Mutational analysis of a minibinder against a DUF2511 protein

The target is a DUF2511 domain-containing protein from Pseudomonadota, possibly one domain of a longer chain.

Target sequence: MSTKRFCISFLVCLLSACGAAGTEVSSDQFGKRWPFTVQKGIVDCKPPQSAIFITNGKSYQLNGSAMSAGYPPIDPIWRDNPEIPGTKISLGEMIRLAREHCRK

The site comprises the target's loop from Asn81 to Ser90, the helix that follows from Leu91, and a neighbouring patch at Asn63 and Gly64. The binder is a helical protein of 90 residues.

Starting binder: QSEFRRLFNRLSPEAKEAFRRFYQNAQAALDEGAEKSADALVEILRRKLAKLPKRLFSKEFRRALIKQLVKQYPGFSDEVFERLEKDVAQ

A model of the two together, with the target as the first chain:
């Protein structure tokens, strides 16, 4: 089997599996600023400006555009703010990183 | 504990509840606006802070709150804090 045909087949499969690869983010990377109850995931952007967080096979809304596009709310995995009881940790840094993927 | 947390803890239960609703709303707007500019952040904060009842929230509390909010946006924290402090803490 030629390497060219094998590479083309793999490339098609990889394109299907690897889509737009967002930015990998983790609790270890962000420490206290980590806003989620899960330990890691991918932030990405669906055009035109929908910021999303992908974890465990689900894509959660991060911003108003993603909410309008119908992505599920972040609330079930949104971490409480230990400094201000009853509030949540800011999503701003994750939104900024996600939206970089819509800048093309 | 931070100065803000000490001041928050002294609030009445009514003020704490009002503040939680306020904070969630303000944070969402700041998250959406912080990527745009310091001017956008200042305007968002000015509008939201104006809605806090002065009867329930002292000038000292409002100043500490501004510090707490802008910490989450390090690229703009000093500029935003200085502009808002002049407006709110008079």
């Amino acid at each position: 089997m030629s390497t060219k045909r094998f590479c083309i087949s793999f490339l098609v499969c990889l394109l299907s599996a690897c889509g737009a690869a967002g930015t990998e983010v983790s609790s270890d990377q962000f420490g206290k600023r980590w806003p989620f109850t899960v330990q890691k995931g991918i932030v990405d952007c669906k055009p035109p400006q929908s910021a999303i967080f992908i974890t465990n096979g689900k894509s959660y809304q991060l911003n108003g555009s993603a909410m309008s596009a119908g992505y599920p709310p972040i609330d079930p995995i949104w971490r409480d703010n230990p400094e201000i009881p009853g509030t949540k940790i800011s999503l701003g840094e994750m939104i900024r990183l996600a939206r970089e993927h819509c800048r093309k | 504990q931070s100065e803000f947390r000490r001041l928050f803890n002294r609030l009445s239960p009514e003020a704490k509840e009002a503040f939680r609703r306020f904070y969630q709303n303000a944070q969402a707007a700041l998250d959406e606006g912080a990527e745009k500019s310091a001017d956008a952040l200042v305007e968002i904060l000015r509008r939201k802070l104006a809605k806090l009842p002065k009867r329930l929230f002292s000038k000292e509390f409002r100043r500490a709150l501004i510090k707490q909010l802008v910490k989450q946006y390090p690229g703009f924290s000093d500029e935003v804090f200085e502009r808002l402090e002049k407006d709110v803490a008079q």

All structures and binding outcomes here are computed predictions, not laboratory measurements. Each mutant is made from and compared with the reference, the best design so far. Residues belong to the binder unless assigned to the target.

1. Q24N/P74G underperforms the starting design in silico. Neither Gln24 nor Pro74 has a steady target contact, yet the mutant cannot be placed reliably on the target. Glycine may loosen the loop at position 74, but the two mutations are not separated here.

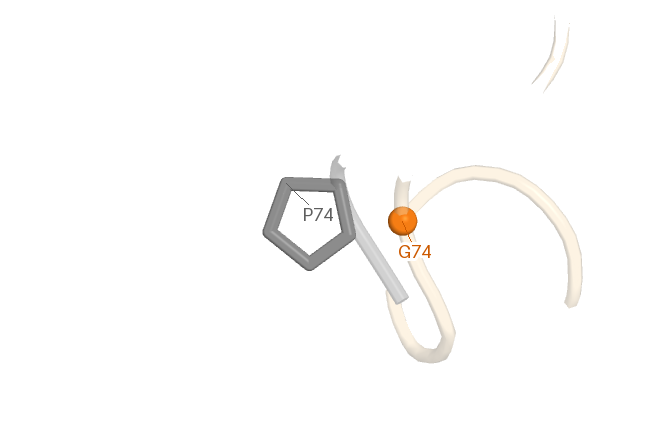
P74G, overlaid on the earlier pose, has no target residue near enough to draw; close-ups show old side chains in gray, new ones in orange and target residues in blue. Dashes in these pictures mark polar contacts in a single prediction; the description keeps to bonds found in a majority of the models.

2. F4L is predicted to improve binding greatly and becomes the reference. In the first helix, Leu4 rests against target Ile84 as Phe4 did, while Phe8 now also reaches that isoleucine and Arg20 meets target Thr87. The smaller hydrophobic side chain probably lets its neighbours close around the target loop.

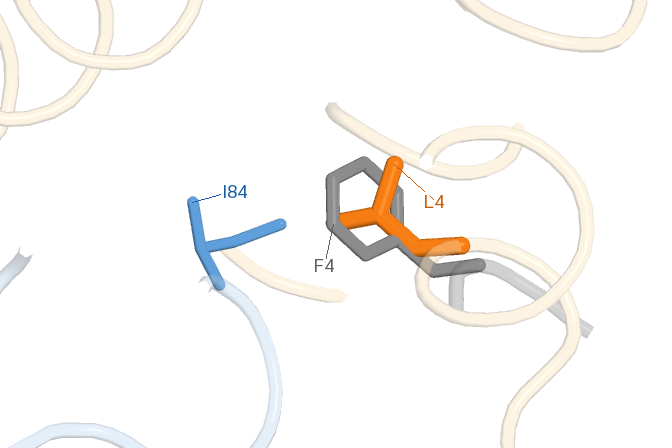
F4L beside target Ile84, with the old binder overlaid on the new pose.

3. E35D outperforms the reference in silico and is carried forward with Leu4. In the loop after the second helix, Glu35 forms a salt bridge with target Arg99. Asp35 keeps it and engages target Arg103 through a salt bridge and a backbone hydrogen bond. The shorter acid seems better placed against this basic surface.

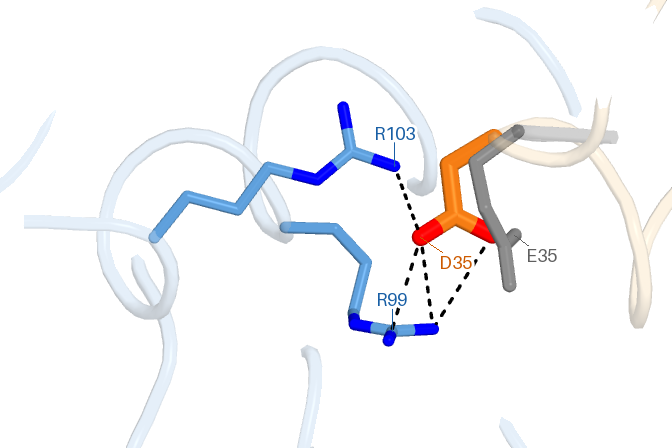
E35D with target Arg99 and Arg103.

4. Q27L is predicted to impair binding. Gln27, in the second helix, hydrogen-bonds to the backbone of target Lys88 and lies against target Ser90. Leucine keeps only the packing. Gln24 switches from target Gly86 to Lys88, apparently without making up for the lost amide.

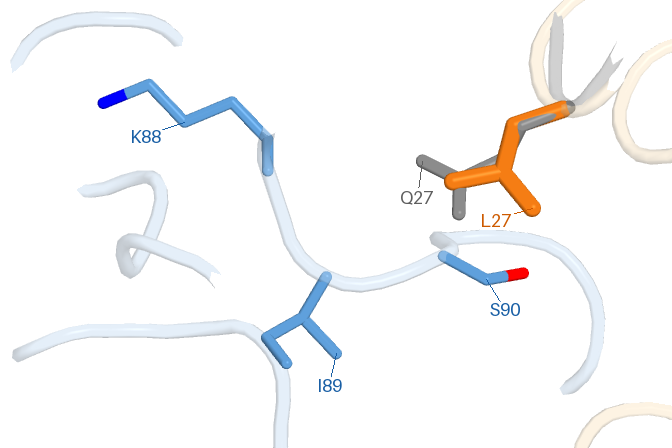
Q27L with target Lys88, Ile89 and Ser90.

5. Y23V underperforms by a wide margin in silico. Valine still touches target Thr87, as Tyr23 does, but Ser2 and Arg5 lose their contacts with target Glu83, and Arg20 its hydrogen bond to target Pro85. Gln68 and Leu69 now meet target Ile84, suggesting that the loop shifts without the aromatic ring to support it.

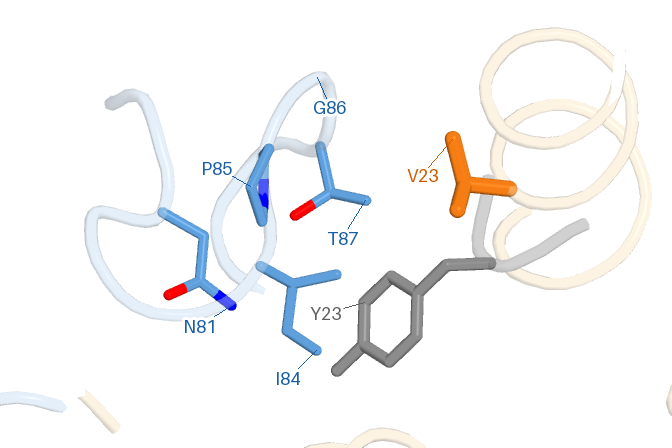
Y23V with target Asn81, Ile84, Pro85 and Thr87.

6. With Y23L/D35A, predicted binding is severely impaired, and no dependable pose emerges. The mutant gives up both the ring against target Thr87 and the charge facing target Arg99 and Arg103. Either loss could be responsible.

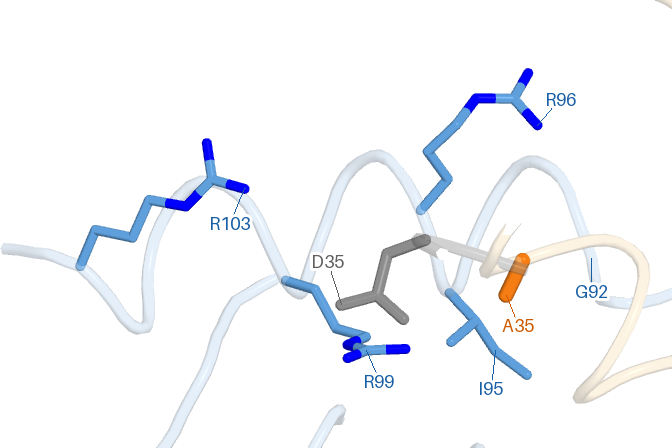
D35A with target Arg96, Arg99 and Arg103.

7. D31T is predicted to impair binding severely, leaving the binder's position uncertain. Asp31 hydrogen-bonds to target Ser90 and to the backbone of target Leu91 and Gly92, at the start of a helix. A carboxylate is well suited to the exposed amide groups at such a helix end, and threonine's shorter, neutral side chain is probably a poor substitute.

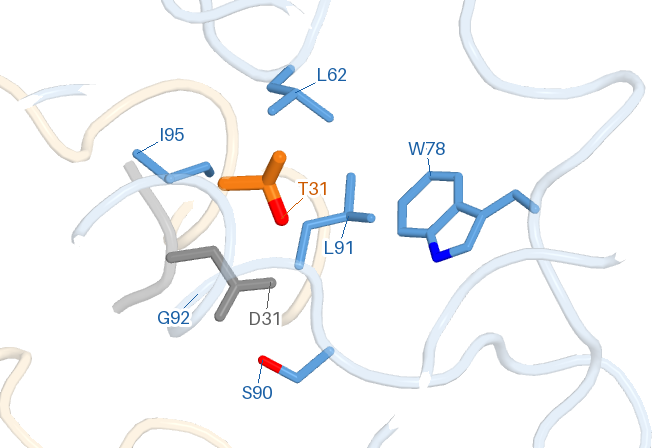
D31T with target Ser90, Leu91 and Gly92.

8. Y23V/G75E falls far short of the reference in silico. Unlike the loop glycine it replaces, Glu75 reaches the target, forming a salt bridge with Arg96. Val23 still touches target Thr87, but Arg20 and Gln24 lose their hydrogen bonds to the target loop. The added charge pair does not rescue Y23V.

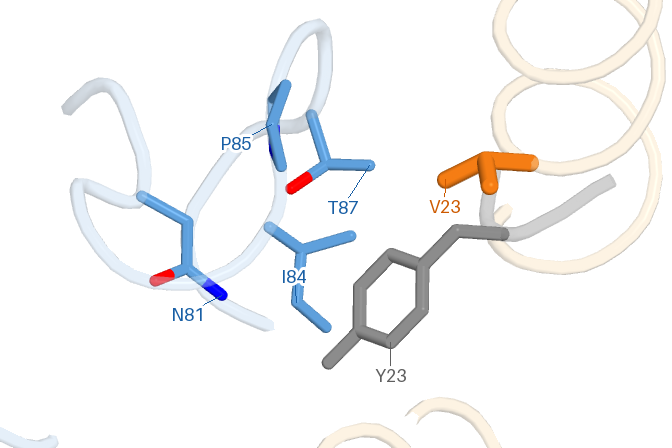
Y23V with target Asn81, Ile84, Pro85 and Thr87.

9. For R20N/L41P, the prediction is greatly impaired binding. Asn20 preserves arginine's hydrogen bond to the backbone of target Pro85 but not its packing against target Thr87. Position 41 makes no steady target contact with either residue, although proline could distort the third helix. The cost cannot be assigned to one mutation.

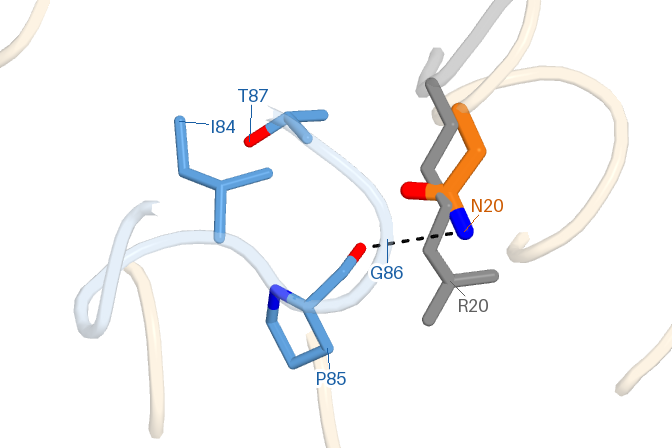
R20N with target Ile84, Pro85, Gly86 and Thr87.

10. F19Q underperforms heavily in silico. Phe19, in the second helix, presses against target Ile84, whereas glutamine only grazes target Ile84 and Thr87. The adjacent Arg20 also loses its hold on the loop. A polar amide seems unable to complete the hydrophobic cradle around the isoleucine.

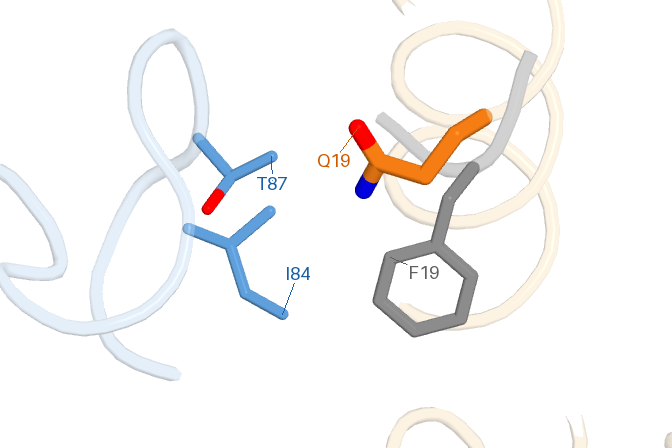
F19Q with target Ile84 and Thr87.

11. F8W is predicted to impair binding. Tryptophan covers target Ile84 and Pro85 from the first helix, as phenylalanine does, but Arg20 and Gln24 no longer lie against target Thr87. The larger ring may nudge the loop away from the second helix.

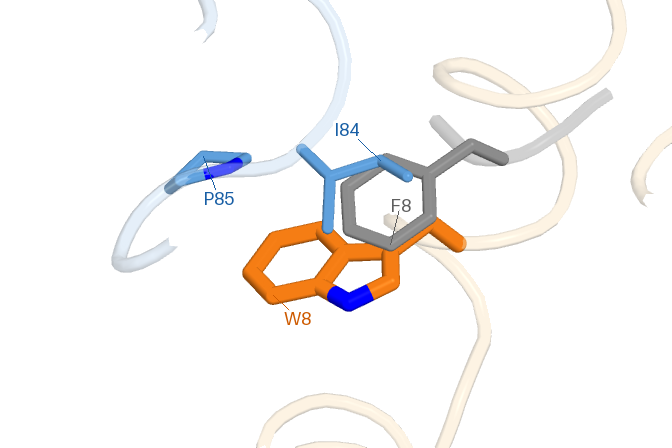
F8W with target Ile84 and Pro85.

12. R20K underperforms in silico despite conserving the charge. Arg20 bonds to the backbone of target Pro85 and rests on target Thr87, while lysine merely brushes this stretch. Arginine's reach and hydrogen-bonding geometry appear to matter more than its charge.

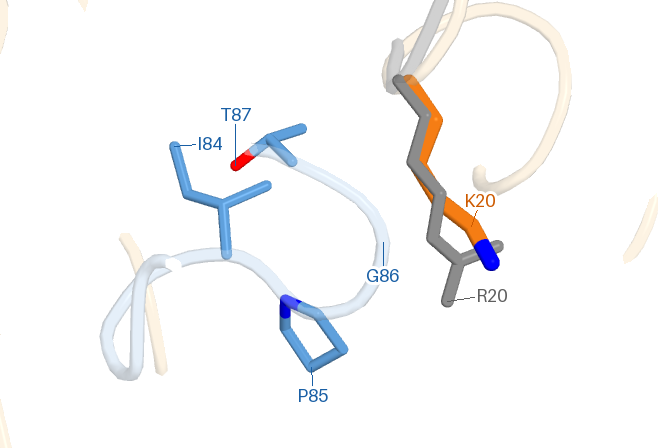
R20K with target Ile84, Pro85, Gly86 and Thr87.

13. Q24N leaves predicted binding essentially unchanged and is not adopted. The shorter amide keeps glutamine's hydrogen bond to the backbone of target Gly86 and its contact with target Thr87. This tolerance points to P74G as the likelier liability in mutant 1, although the reference has since changed.

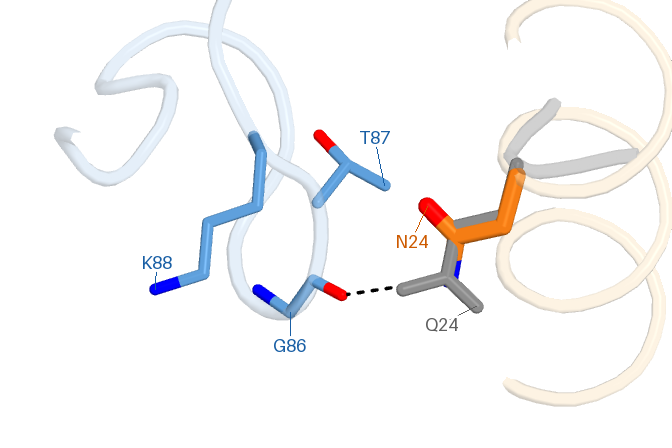
Q24N with target Gly86, Thr87 and Lys88.

14. F19E is predicted to impair binding drastically. Phenylalanine's contact with target Ile84 gives way to a complex with no well-defined pose. As with glutamine, a polar group probably suits this hydrophobic position poorly, and burying a charge would add to the cost.

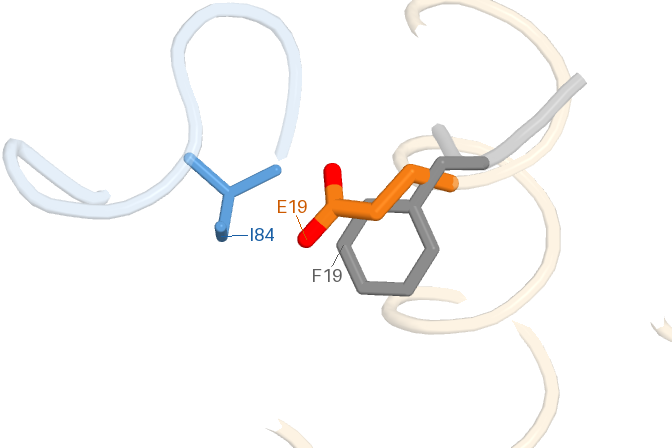
F19E, overlaid on the earlier pose, with target Ile84.

15. Q24L/A34L underperforms the reference in silico. Leu24 stays against target Thr87 but cannot make glutamine's hydrogen bond to target Gly86. In the loop, Ala34 touches target Gly92 and Ile95, whereas Leu34 keeps only Gly92. Lost hydrogen bonding and added bulk are both plausible causes.

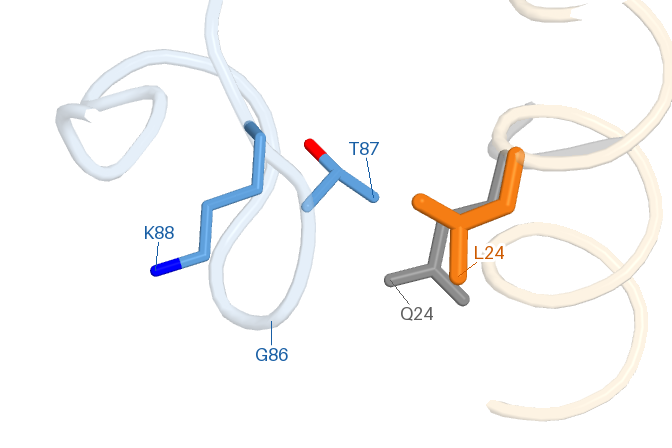
Q24L with target Gly86, Thr87 and Lys88.

16. E32M brings a large predicted impairment of binding. Glu32 hydrogen-bonds to the backbone of target Gly64, but methionine finds no lasting partner. Asp31 also loses packing, and Asp35 its salt bridge with target Arg103, so the glutamate may steady this whole end of the second helix.

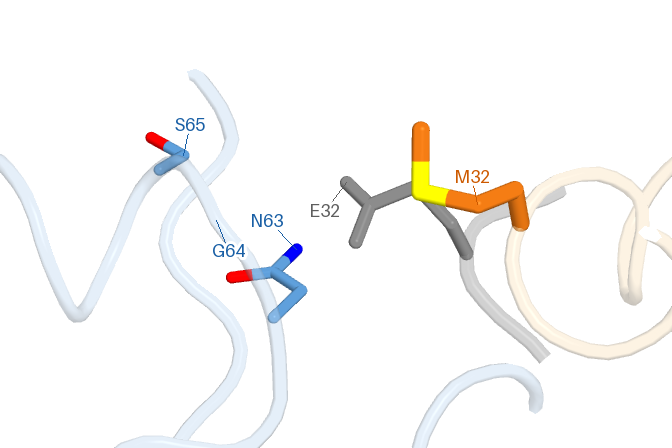
E32M with target Asn63, Gly64 and Ser65.

17. D31H underperforms badly in silico, and its placement on the target is unresolved. Like threonine, histidine lacks the carboxylate that engages target Ser90, Leu91 and Gly92, and its ring may also be too bulky for this helix end.

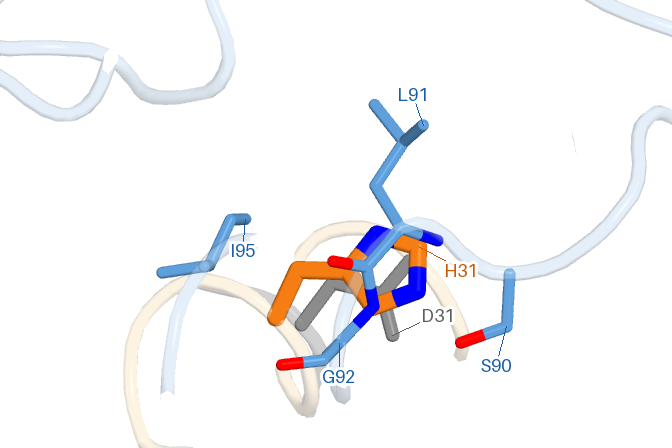
D31H, overlaid on the earlier pose, with target Ser90, Leu91, Gly92 and Ile95.

18. E32P is predicted to impair binding sharply and yields no trustworthy pose. Like methionine, proline removes the carboxylate that bonds to target Gly64. It may additionally disturb the helix beside Asp31.

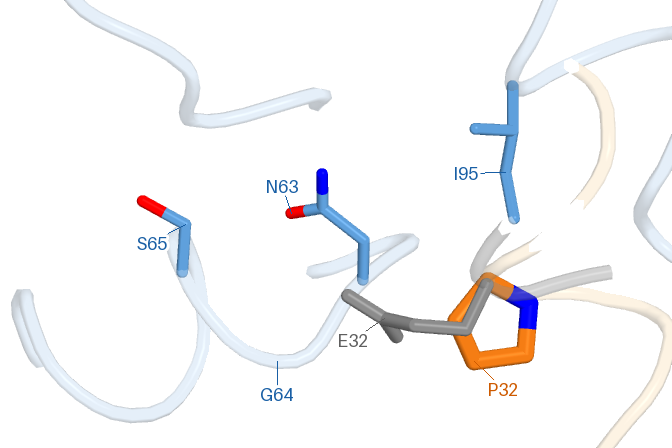
E32P with target Asn63, Gly64 and Ser65.

19. L56K/F76Y is predicted to improve binding and becomes the reference. Neither loop position has a steady target contact before or after mutation. Elsewhere, Pro74 now meets target Glu93, and Gln24 moves its hydrogen bond from target Gly86 to Lys88. These shifts do not clearly explain the gain, and neither mutation can be credited alone.

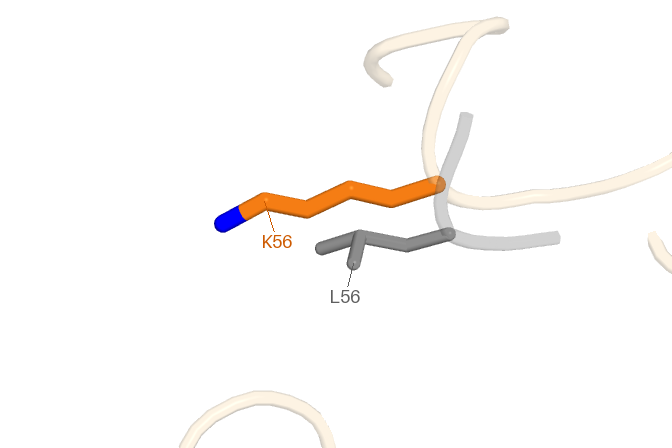
L56K, with no target residue near enough to draw.

The best design overall is F4L/E35D/L56K/F76Y, which far outperforms the starting binder in silico and has a confidently predicted interface.

Final binder: QSELRRLFNRLSPEAKEAFRRFYQNAQAALDEGADKSADALVEILRRKLAKLPKRKFSKEFRRALIKQLVKQYPGYSDEVFERLEKDVAQ

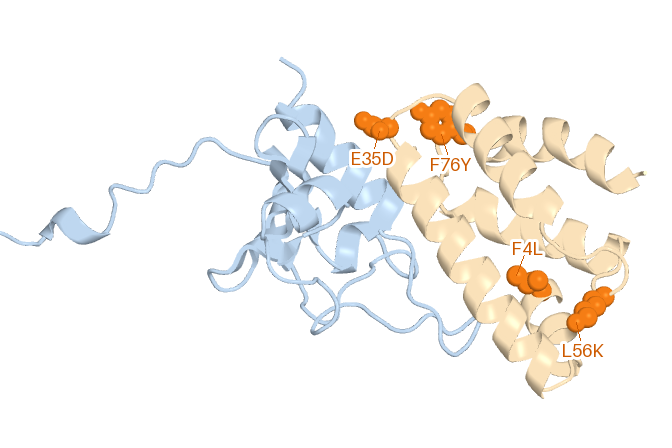
The final complex, with the target in pale blue, the binder in pale orange and side chains that differ from the start as orange spheres.

The predictions favor a closely fitted hydrophobic cradle for target Ile84, Pro85 and Thr87: leucine at binder position 4, phenylalanine at 8 and 19, and tyrosine at 23. They disfavor larger side chains at 4 and 8, polar ones at 19, and loss of the ring at 23. Along the same loop, they favor hydrogen bonds to the target backbone from arginine at 20 and glutamine at 27, while either amide serves at 24.

Beyond the loop, the predictions favor acids: Asp31 at the start of the target helix, Glu32 against target Gly64, and Asp35 facing target Arg99. The salt bridge to target Arg103 is absent from the final model and may be dispensable. Replacing the carboxylate at 31 or 32 is best avoided, as every such substitution tried greatly impairs predicted binding.